Engineer: The binder, an antibody Fv, covers a largely nonpolar helical surface and an adjoining proline-rich loop on a TetR family transcriptional regulator from Actinomycetota.

The target is: MLLAHALALAEARSAVAALADAANTEAASIEYERVLLQLDWLHHGIAPGITPPPQEARDVLFGIAETAIVTLGGFGVDPLELELVQDMLLAARESDRS

The starting design is: VH: QVQLQESGPGLVKPSETLSLTCTVSGFSLNDQFDHWVRQAPGKGLEWLGVIDDGLIIVYNTPFTSRLTISVDTSKNQFSLKLSSVTAADTAVYYCAREDPGSPEHWGQGTLVTVSS VL: EIVLTQSPDFQSVTPKEKVTITCRASQSSRFFFHWYQQKPDQSPKLLIKHVPFVLSGIPSRFSGSGSGTDFTLTINSLEAEDAATYYCQQTTDDNVTFGQGTKLEIK

A model of the two together, with the target as the first chain:
Amino acid sequence: MLLAHALALAEARSAVAALADAANTEAASIEYERVLLQLDWLHHGIAPGITPPPQEARDVLFGIAETAIVTLGGFGVDPLELELVQDMLLAARESDRS
Amino acid sequence: QVQLQESGPGLVKPSETLSLTCTVSGFSLNDQFDHWVRQAPGKGLEWLGVIDDGLIIVYNTPFTSRLTISVDTSKNQFSLKLSSVTAADTAVYYCAREDPGSPEHWGQGTLVTVSS
Amino acid sequence: EIVLTQSPDFQSVTPKEKVTITCRASQSSRFFFHWYQQKPDQSPKLLIKHVPFVLSGIPSRFSGSGSGTDFTLTINSLEAEDAATYYCQQTTDDNVTFGQGTKLEIK
């Protein structure tokens, strides 16, 4: 795995984990956890560990997660599979609103 | 929360090996990306390499023949060895731990002088 | 290999003025781009992660923008404490590259 790929995946996983921890409801938290599972599935379970969540606002964490996920497209991840992950992330954010 | 401290000799003779250790304290829930970066006096930042618990080891291209980075997870330490040093290797050496996404935790730096 | 070229190398600035620092990559990249601040005799400090995301605890006068090969750091109303050297940084496939730095001084 290339350095930039490992860093993008680690950051996506860390930001999504932080969103799951910060979610207003358990239902929203579970939706974010499904994004993590999809990221791991796309990488065949080969992934860096998850760091402690950064102390950032949820809008910042979402932006970081979205940017890191888009970056994965540069490392041979199928664009359609990445679109699914992005849609799942958006759906999780919508369930976490209010 | 996480603190890094560089240690090692401040003076190294030309042609010898520069050896530094970074001791990490505080808790981290996962494997980390650990970097070495140096800064020659009055100059900019120069990345040397990164290690992730032996899974990924990447060296900056000019240093691939002289640089070794290693980790000892039992001691929460990672190390730098730079062989065949010259005066051009005189710099402040920083260790930095990346909580994935960015090098956020930096040591205070240690000056290493290469002189006869 | 990607080279990051910052502009200017040095700038003397009056407090409260707007400052813009640019960083140009030698090739287009879709990888991470960050900004660091380094005060004299201190370690670098991360300001902006994955342009444009400014970290918590960083004053709101700092902002980042850009894409492709051209990135900027903006300080909207310079404070005396902002006198420092600023570095851009990018991760490529198998390398981490810093710009050469931009030194800001107070006039």

Analyst: The structures and binding effects are model predictions, so experiments might show something different. Numbering is sequential along each chain, and binder residues are called heavy or light. Each mutant is built on, and compared with, the best design so far.

Engineer: What do heavy D52N and S102N do?

Analyst: Computed binding goes up, and both replacements stay. Heavy S102 has no stable contact, whereas the longer asparagine hydrogen-bonds to target T51 and the P52 backbone and rests against P54. Heavy 52 only grazes target P48 either way.

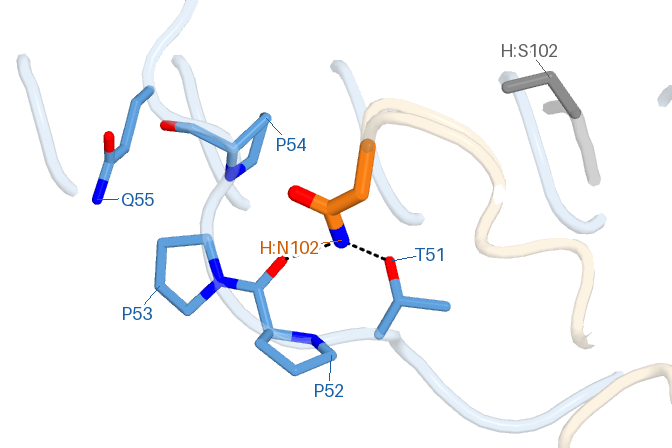
Heavy S102N by target T51 to Q55, overlaid on the new pose, with the old side chain gray, the new orange and the target blue. Throughout, dashed lines are the polar contacts of just the one model drawn; the description keeps to bonds found in a majority of the models.

Engineer: And heavy G101P with light R30I?

Analyst: Predicted affinity increases, so both are kept. Heavy 101 trades a backbone hydrogen bond to target E11 for packing against S14, A15 and L61. That may outweigh light 30 losing target G74 and F75.

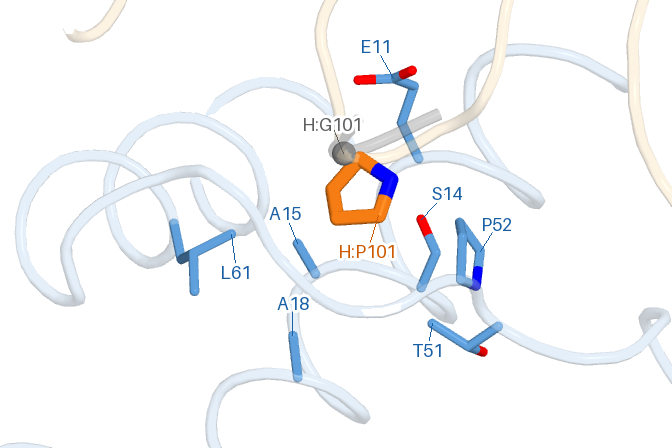
Heavy G101P with target E11, S14, A15 and L61.

Engineer: What about heavy F33Y and N102V?

Analyst: This mutant is far inferior by the score. Heavy F33 normally nestles among target L3, A6, L7 and A10, while heavy N102 now bonds to the target's P53 and Q55 backbone. The mutant cannot be placed reliably, leaving the cause uncertain.

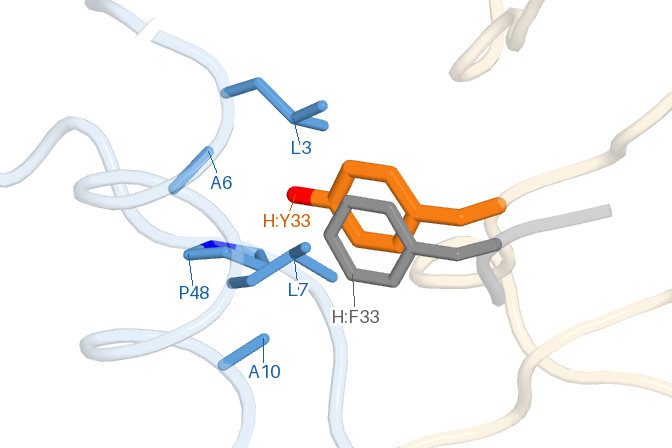
Heavy F33Y with target L3, A6, L7 and A10.

Engineer: Heavy N102S with light F32N and D93S?

Analyst: The modelled interaction gets weaker. Heavy 102 loses its loop bonds, and light 32 gives up packing against target A4, L7, A8 and T71. Light 93 keeps its backbone bond to target L3 but not A4.

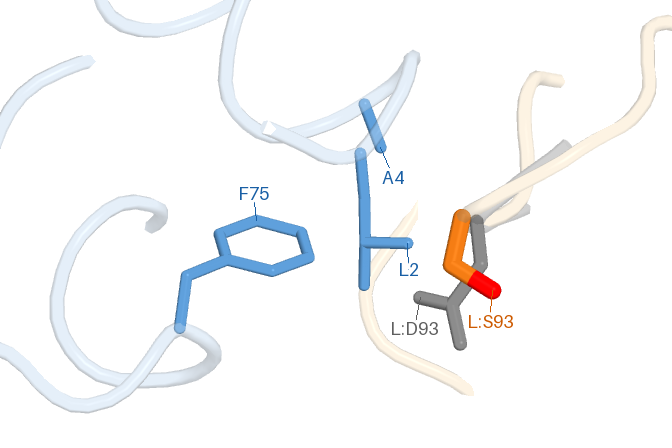
Light D93S with target L2, A4 and F75.

Engineer: How do heavy I56L and V58S fare with light H50L?

Analyst: They are predicted to strengthen binding and carry forward. Light 50 exchanges a hydrogen bond to target E11 for contact with I64, a plausible nonpolar match. Heavy 56 still meets target L3, while heavy 58 loses a marginal contact there.

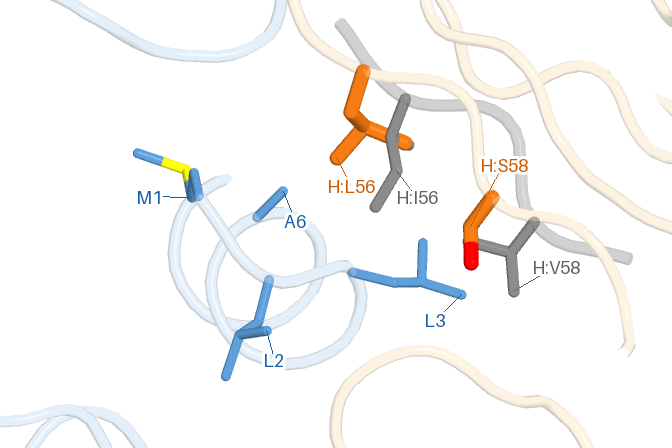
Heavy I56L and V58S with target M1, L2, L3 and A6.

Engineer: Heavy V50N, L55W and N102F?

Analyst: Computed binding goes down sharply. The original residues touch target L3, P48 and P54, respectively. Added polarity or bulk may interfere, but no trustworthy pose shows how.

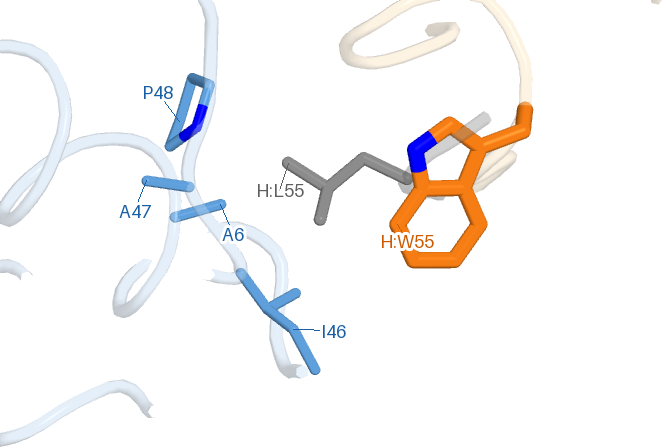
Heavy L55W, overlaid on the earlier pose, by target I46 to P48.

Engineer: What happens with heavy Q32F and light L55Y?

Analyst: Predicted affinity decreases. Heavy 32 makes firmer contact with target T51, light 55 still skims target E56, and light T91 loses target L7. These contacts offer no clear explanation.

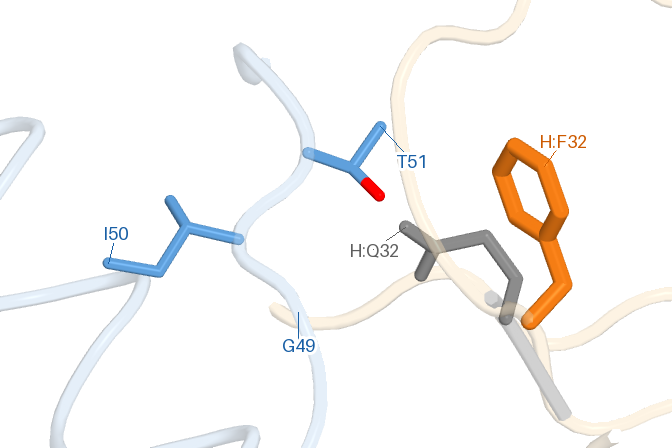
Heavy Q32F with target G49, I50 and T51.

Engineer: Heavy L55A and light K49R?

Analyst: The modelled interaction gets much weaker. Alanine loses leucine's contact with target P48. Arginine preserves the salt bridge to target E11, but the binder shifts, and heavy P100 and P101 lose target A10 and S14, respectively.

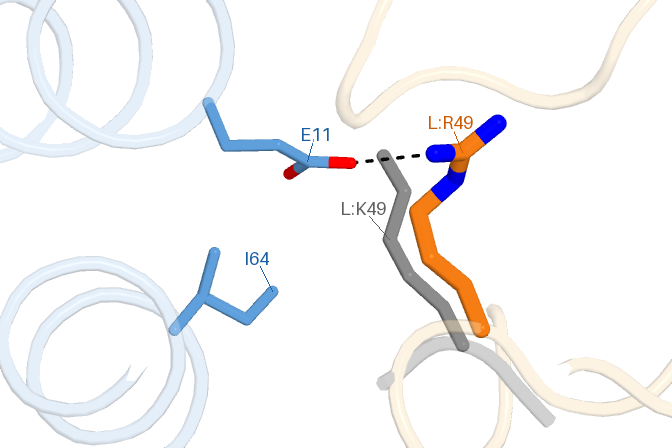
Light K49R with target E11 and I64.

Engineer: And heavy N102D with light F31L and K49L?

Analyst: Predicted affinity decreases greatly, and the binder sits differently. Light 49 loses its salt bridge to target E11, which leucine cannot form. Heavy 102 leaves target P54, and light 31 moves from target T71 and F75 to A6 and P48.

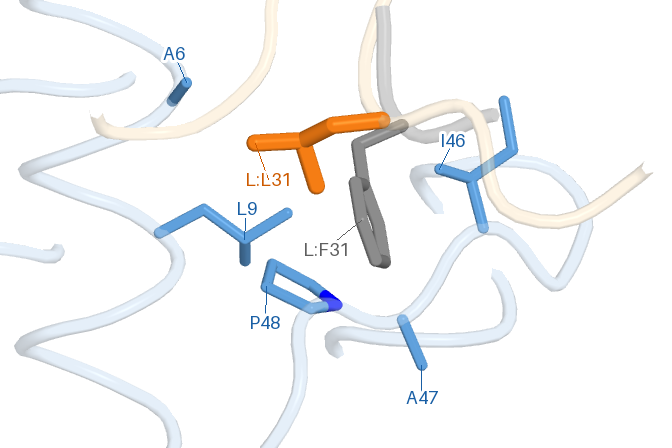
Light F31L, overlaid on the new pose, by target A6 and P48.

Engineer: Heavy S29 in place of leucine, L29S, plus light T92L and D93S?

Analyst: This mutant is superior by the score and becomes the best design so far. Heavy 29 and light 92 remain peripheral, and light 93 retains both backbone bonds to target L3 and A4. Heavy F27 gains target I50 and P53, perhaps because the smaller serine nearby lets its loop settle.

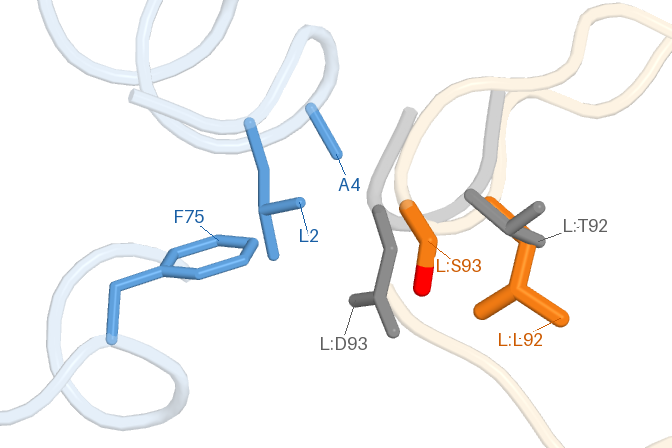
Light D93S and T92L with target L2, A4 and F75.

Engineer: What about heavy L55W with light L55E?

Analyst: They are predicted to weaken binding. Light 55 swaps packing against target E56 for a probably repulsive like charge, and light S56 loses its backbone bond there. Heavy 55 goes from marginal contact to nothing stable.

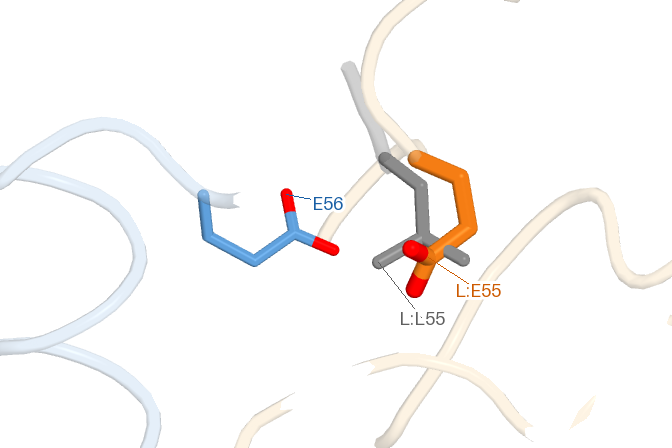
Light L55E with target E56.

Engineer: Heavy N102Y and light F32N?

Analyst: Computed binding goes down steeply. Tyrosine lies along target T51 to P54 and bonds to the P52 backbone, but forfeits asparagine's bonds to P53 and Q55. Light 32 again sheds its packing, merely brushing target L7. Either loss could matter.

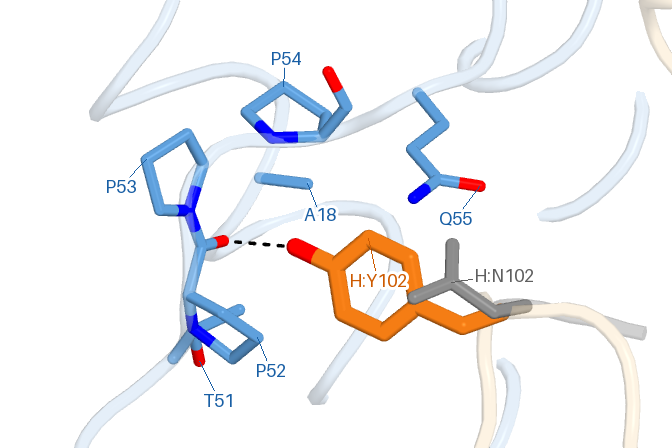
Heavy N102Y with target T51 to Q55.

Engineer: Heavy F33W, E98D and P101R?

Analyst: By the score, this mutant is far inferior. Heavy 33 keeps its partners, and heavy 98 remains an acid near target E11. Arginine abandons proline's contacts with target A15 and L61 for the loop, possibly displacing heavy F27, which loses target I50 and P53.

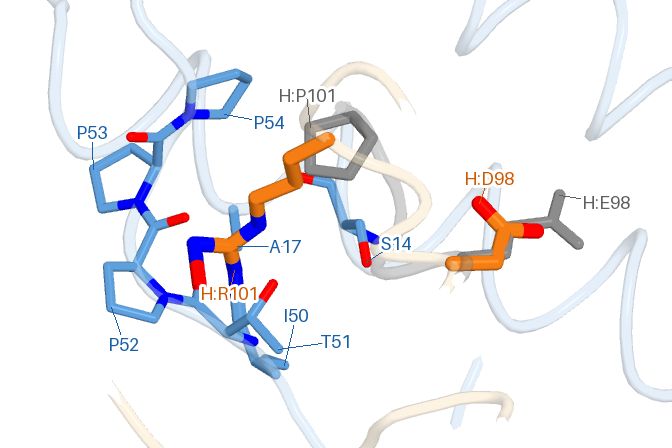
Heavy P101R and E98D with target S14, A17 and I50 to P54.

Engineer: How about heavy D31G and H105Y?

Analyst: The modelled interaction gets weaker. Both positions make little contact before or after. Heavy F27 and N30 lose contacts with the target loop, so the effect may be indirect, perhaps through glycine's flexibility.

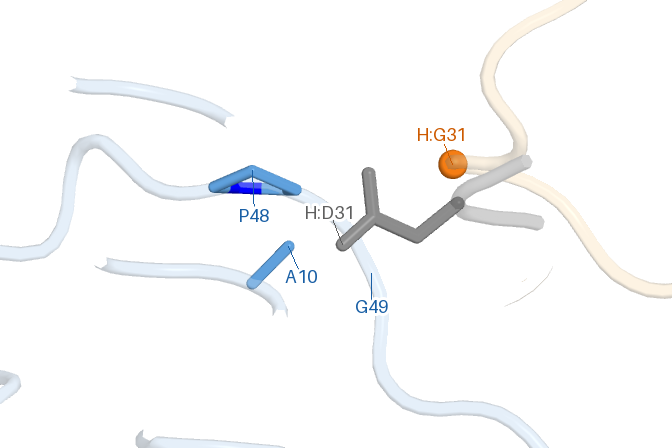
Heavy D31G with target A10, P48 and G49.

Engineer: Heavy P101F and P103Y?

Analyst: They are predicted to weaken binding greatly. Phenylalanine leaves target A15 and L61 for contacts including the loop and I64, while tyrosine replaces a peripheral proline and reaches target P54. The binder shifts and heavy F27 loses loop packing, suggesting crowding.

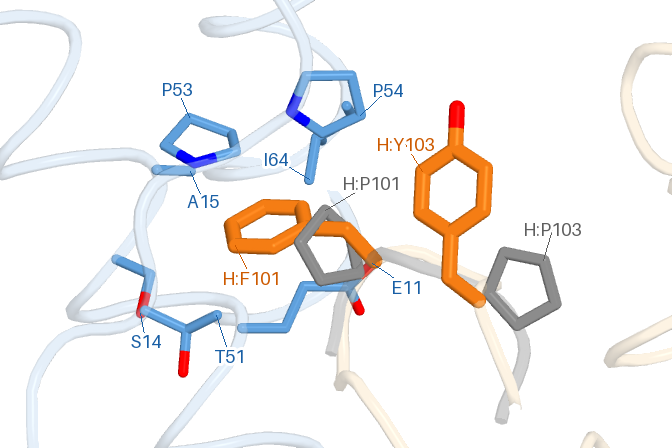
Heavy P101F and P103Y, overlaid on the new pose, by target S14, P54 and I64.

Engineer: Heavy S29L with light L55H and D94V?

Analyst: Predicted affinity decreases sharply. Beforehand, heavy S29 grazes the target loop, light L55 rests on target E56, and light D94 touches target L2 and bonds to the L3 backbone. Valine's side chain cannot hydrogen-bond, but without a dependable pose that explanation is speculative.

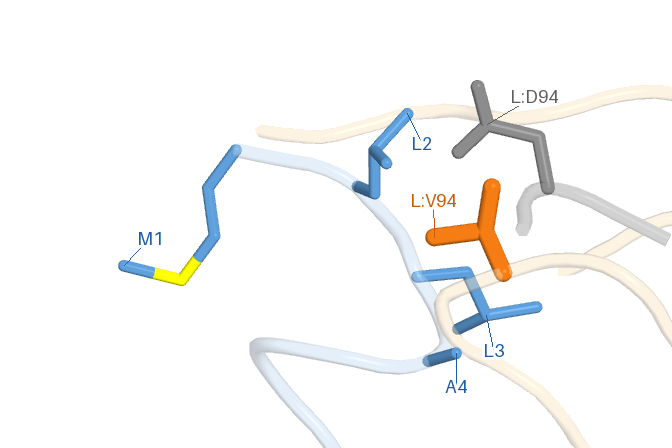
Light D94V, overlaid on the earlier pose, by target M1 to A4.

Engineer: And heavy P103I with light S56I?

Analyst: Computed binding goes down. Heavy 103 stays peripheral, and light 56 keeps its backbone bond to target E56 while adding packing. Target I64 loses light K49 but gains light F53, so the contacts leave this result unexplained.

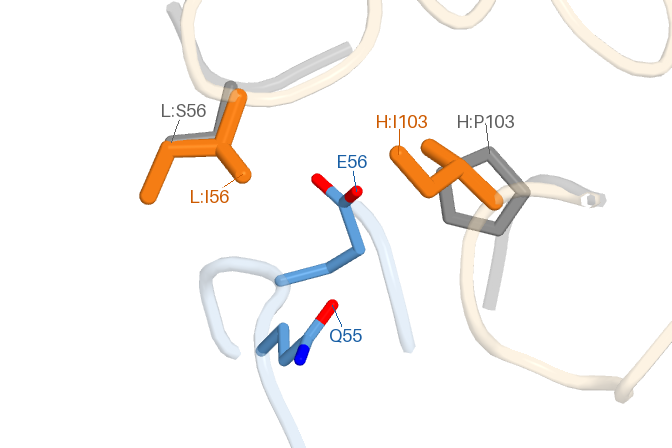
Light S56I and heavy P103I with target Q55 and E56.

Engineer: Which design is best overall?

Analyst: The one combining heavy L29S, D52N, I56L, V58S, G101P and S102N with light R30I, H50L, T92L and D93S. It is far superior to the start by the score, with a confidently predicted interface.

Its sequence is: VH: QVQLQESGPGLVKPSETLSLTCTVSGFSSNDQFDHWVRQAPGKGLEWLGVINDGLLISYNTPFTSRLTISVDTSKNQFSLKLSSVTAADTAVYYCAREDPPNPEHWGQGTLVTVSS VL: EIVLTQSPDFQSVTPKEKVTITCRASQSSIFFFHWYQQKPDQSPKLLIKLVPFVLSGIPSRFSGSGSGTDFTLTINSLEAEDAATYYCQQTLSDNVTFGQGTKLEIK

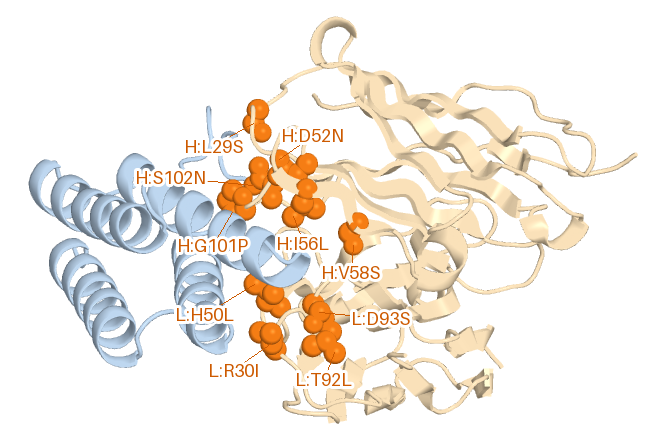
The final complex, with the target pale blue, the binder pale orange and replaced side chains as orange spheres.

Engineer: What does this target want from a binder?

Analyst: Because the replacements come in groups, individual preferences are inferences. The predictions favor nonpolar packing on the helices: heavy F33 on target L3, A6, L7 and A10, light F32 on target L7, A8 and T71, light L50 on target I64, and compact heavy P101 on target S14, A15 and L61.

Along the target loop, they favor aromatic heavy F27 and a small amide, heavy N102, that bonds to the backbone. Light K49 supplies a positive charge for target E11, while light S93 and D94 hold the backbone at the target's N-terminus.

They disfavor bulky side chains at heavy 101 and 102, a small polar residue at light 32, and an acid at light 55 facing target E56. Extra contacts appear to help little when they pull the binder away from these anchors.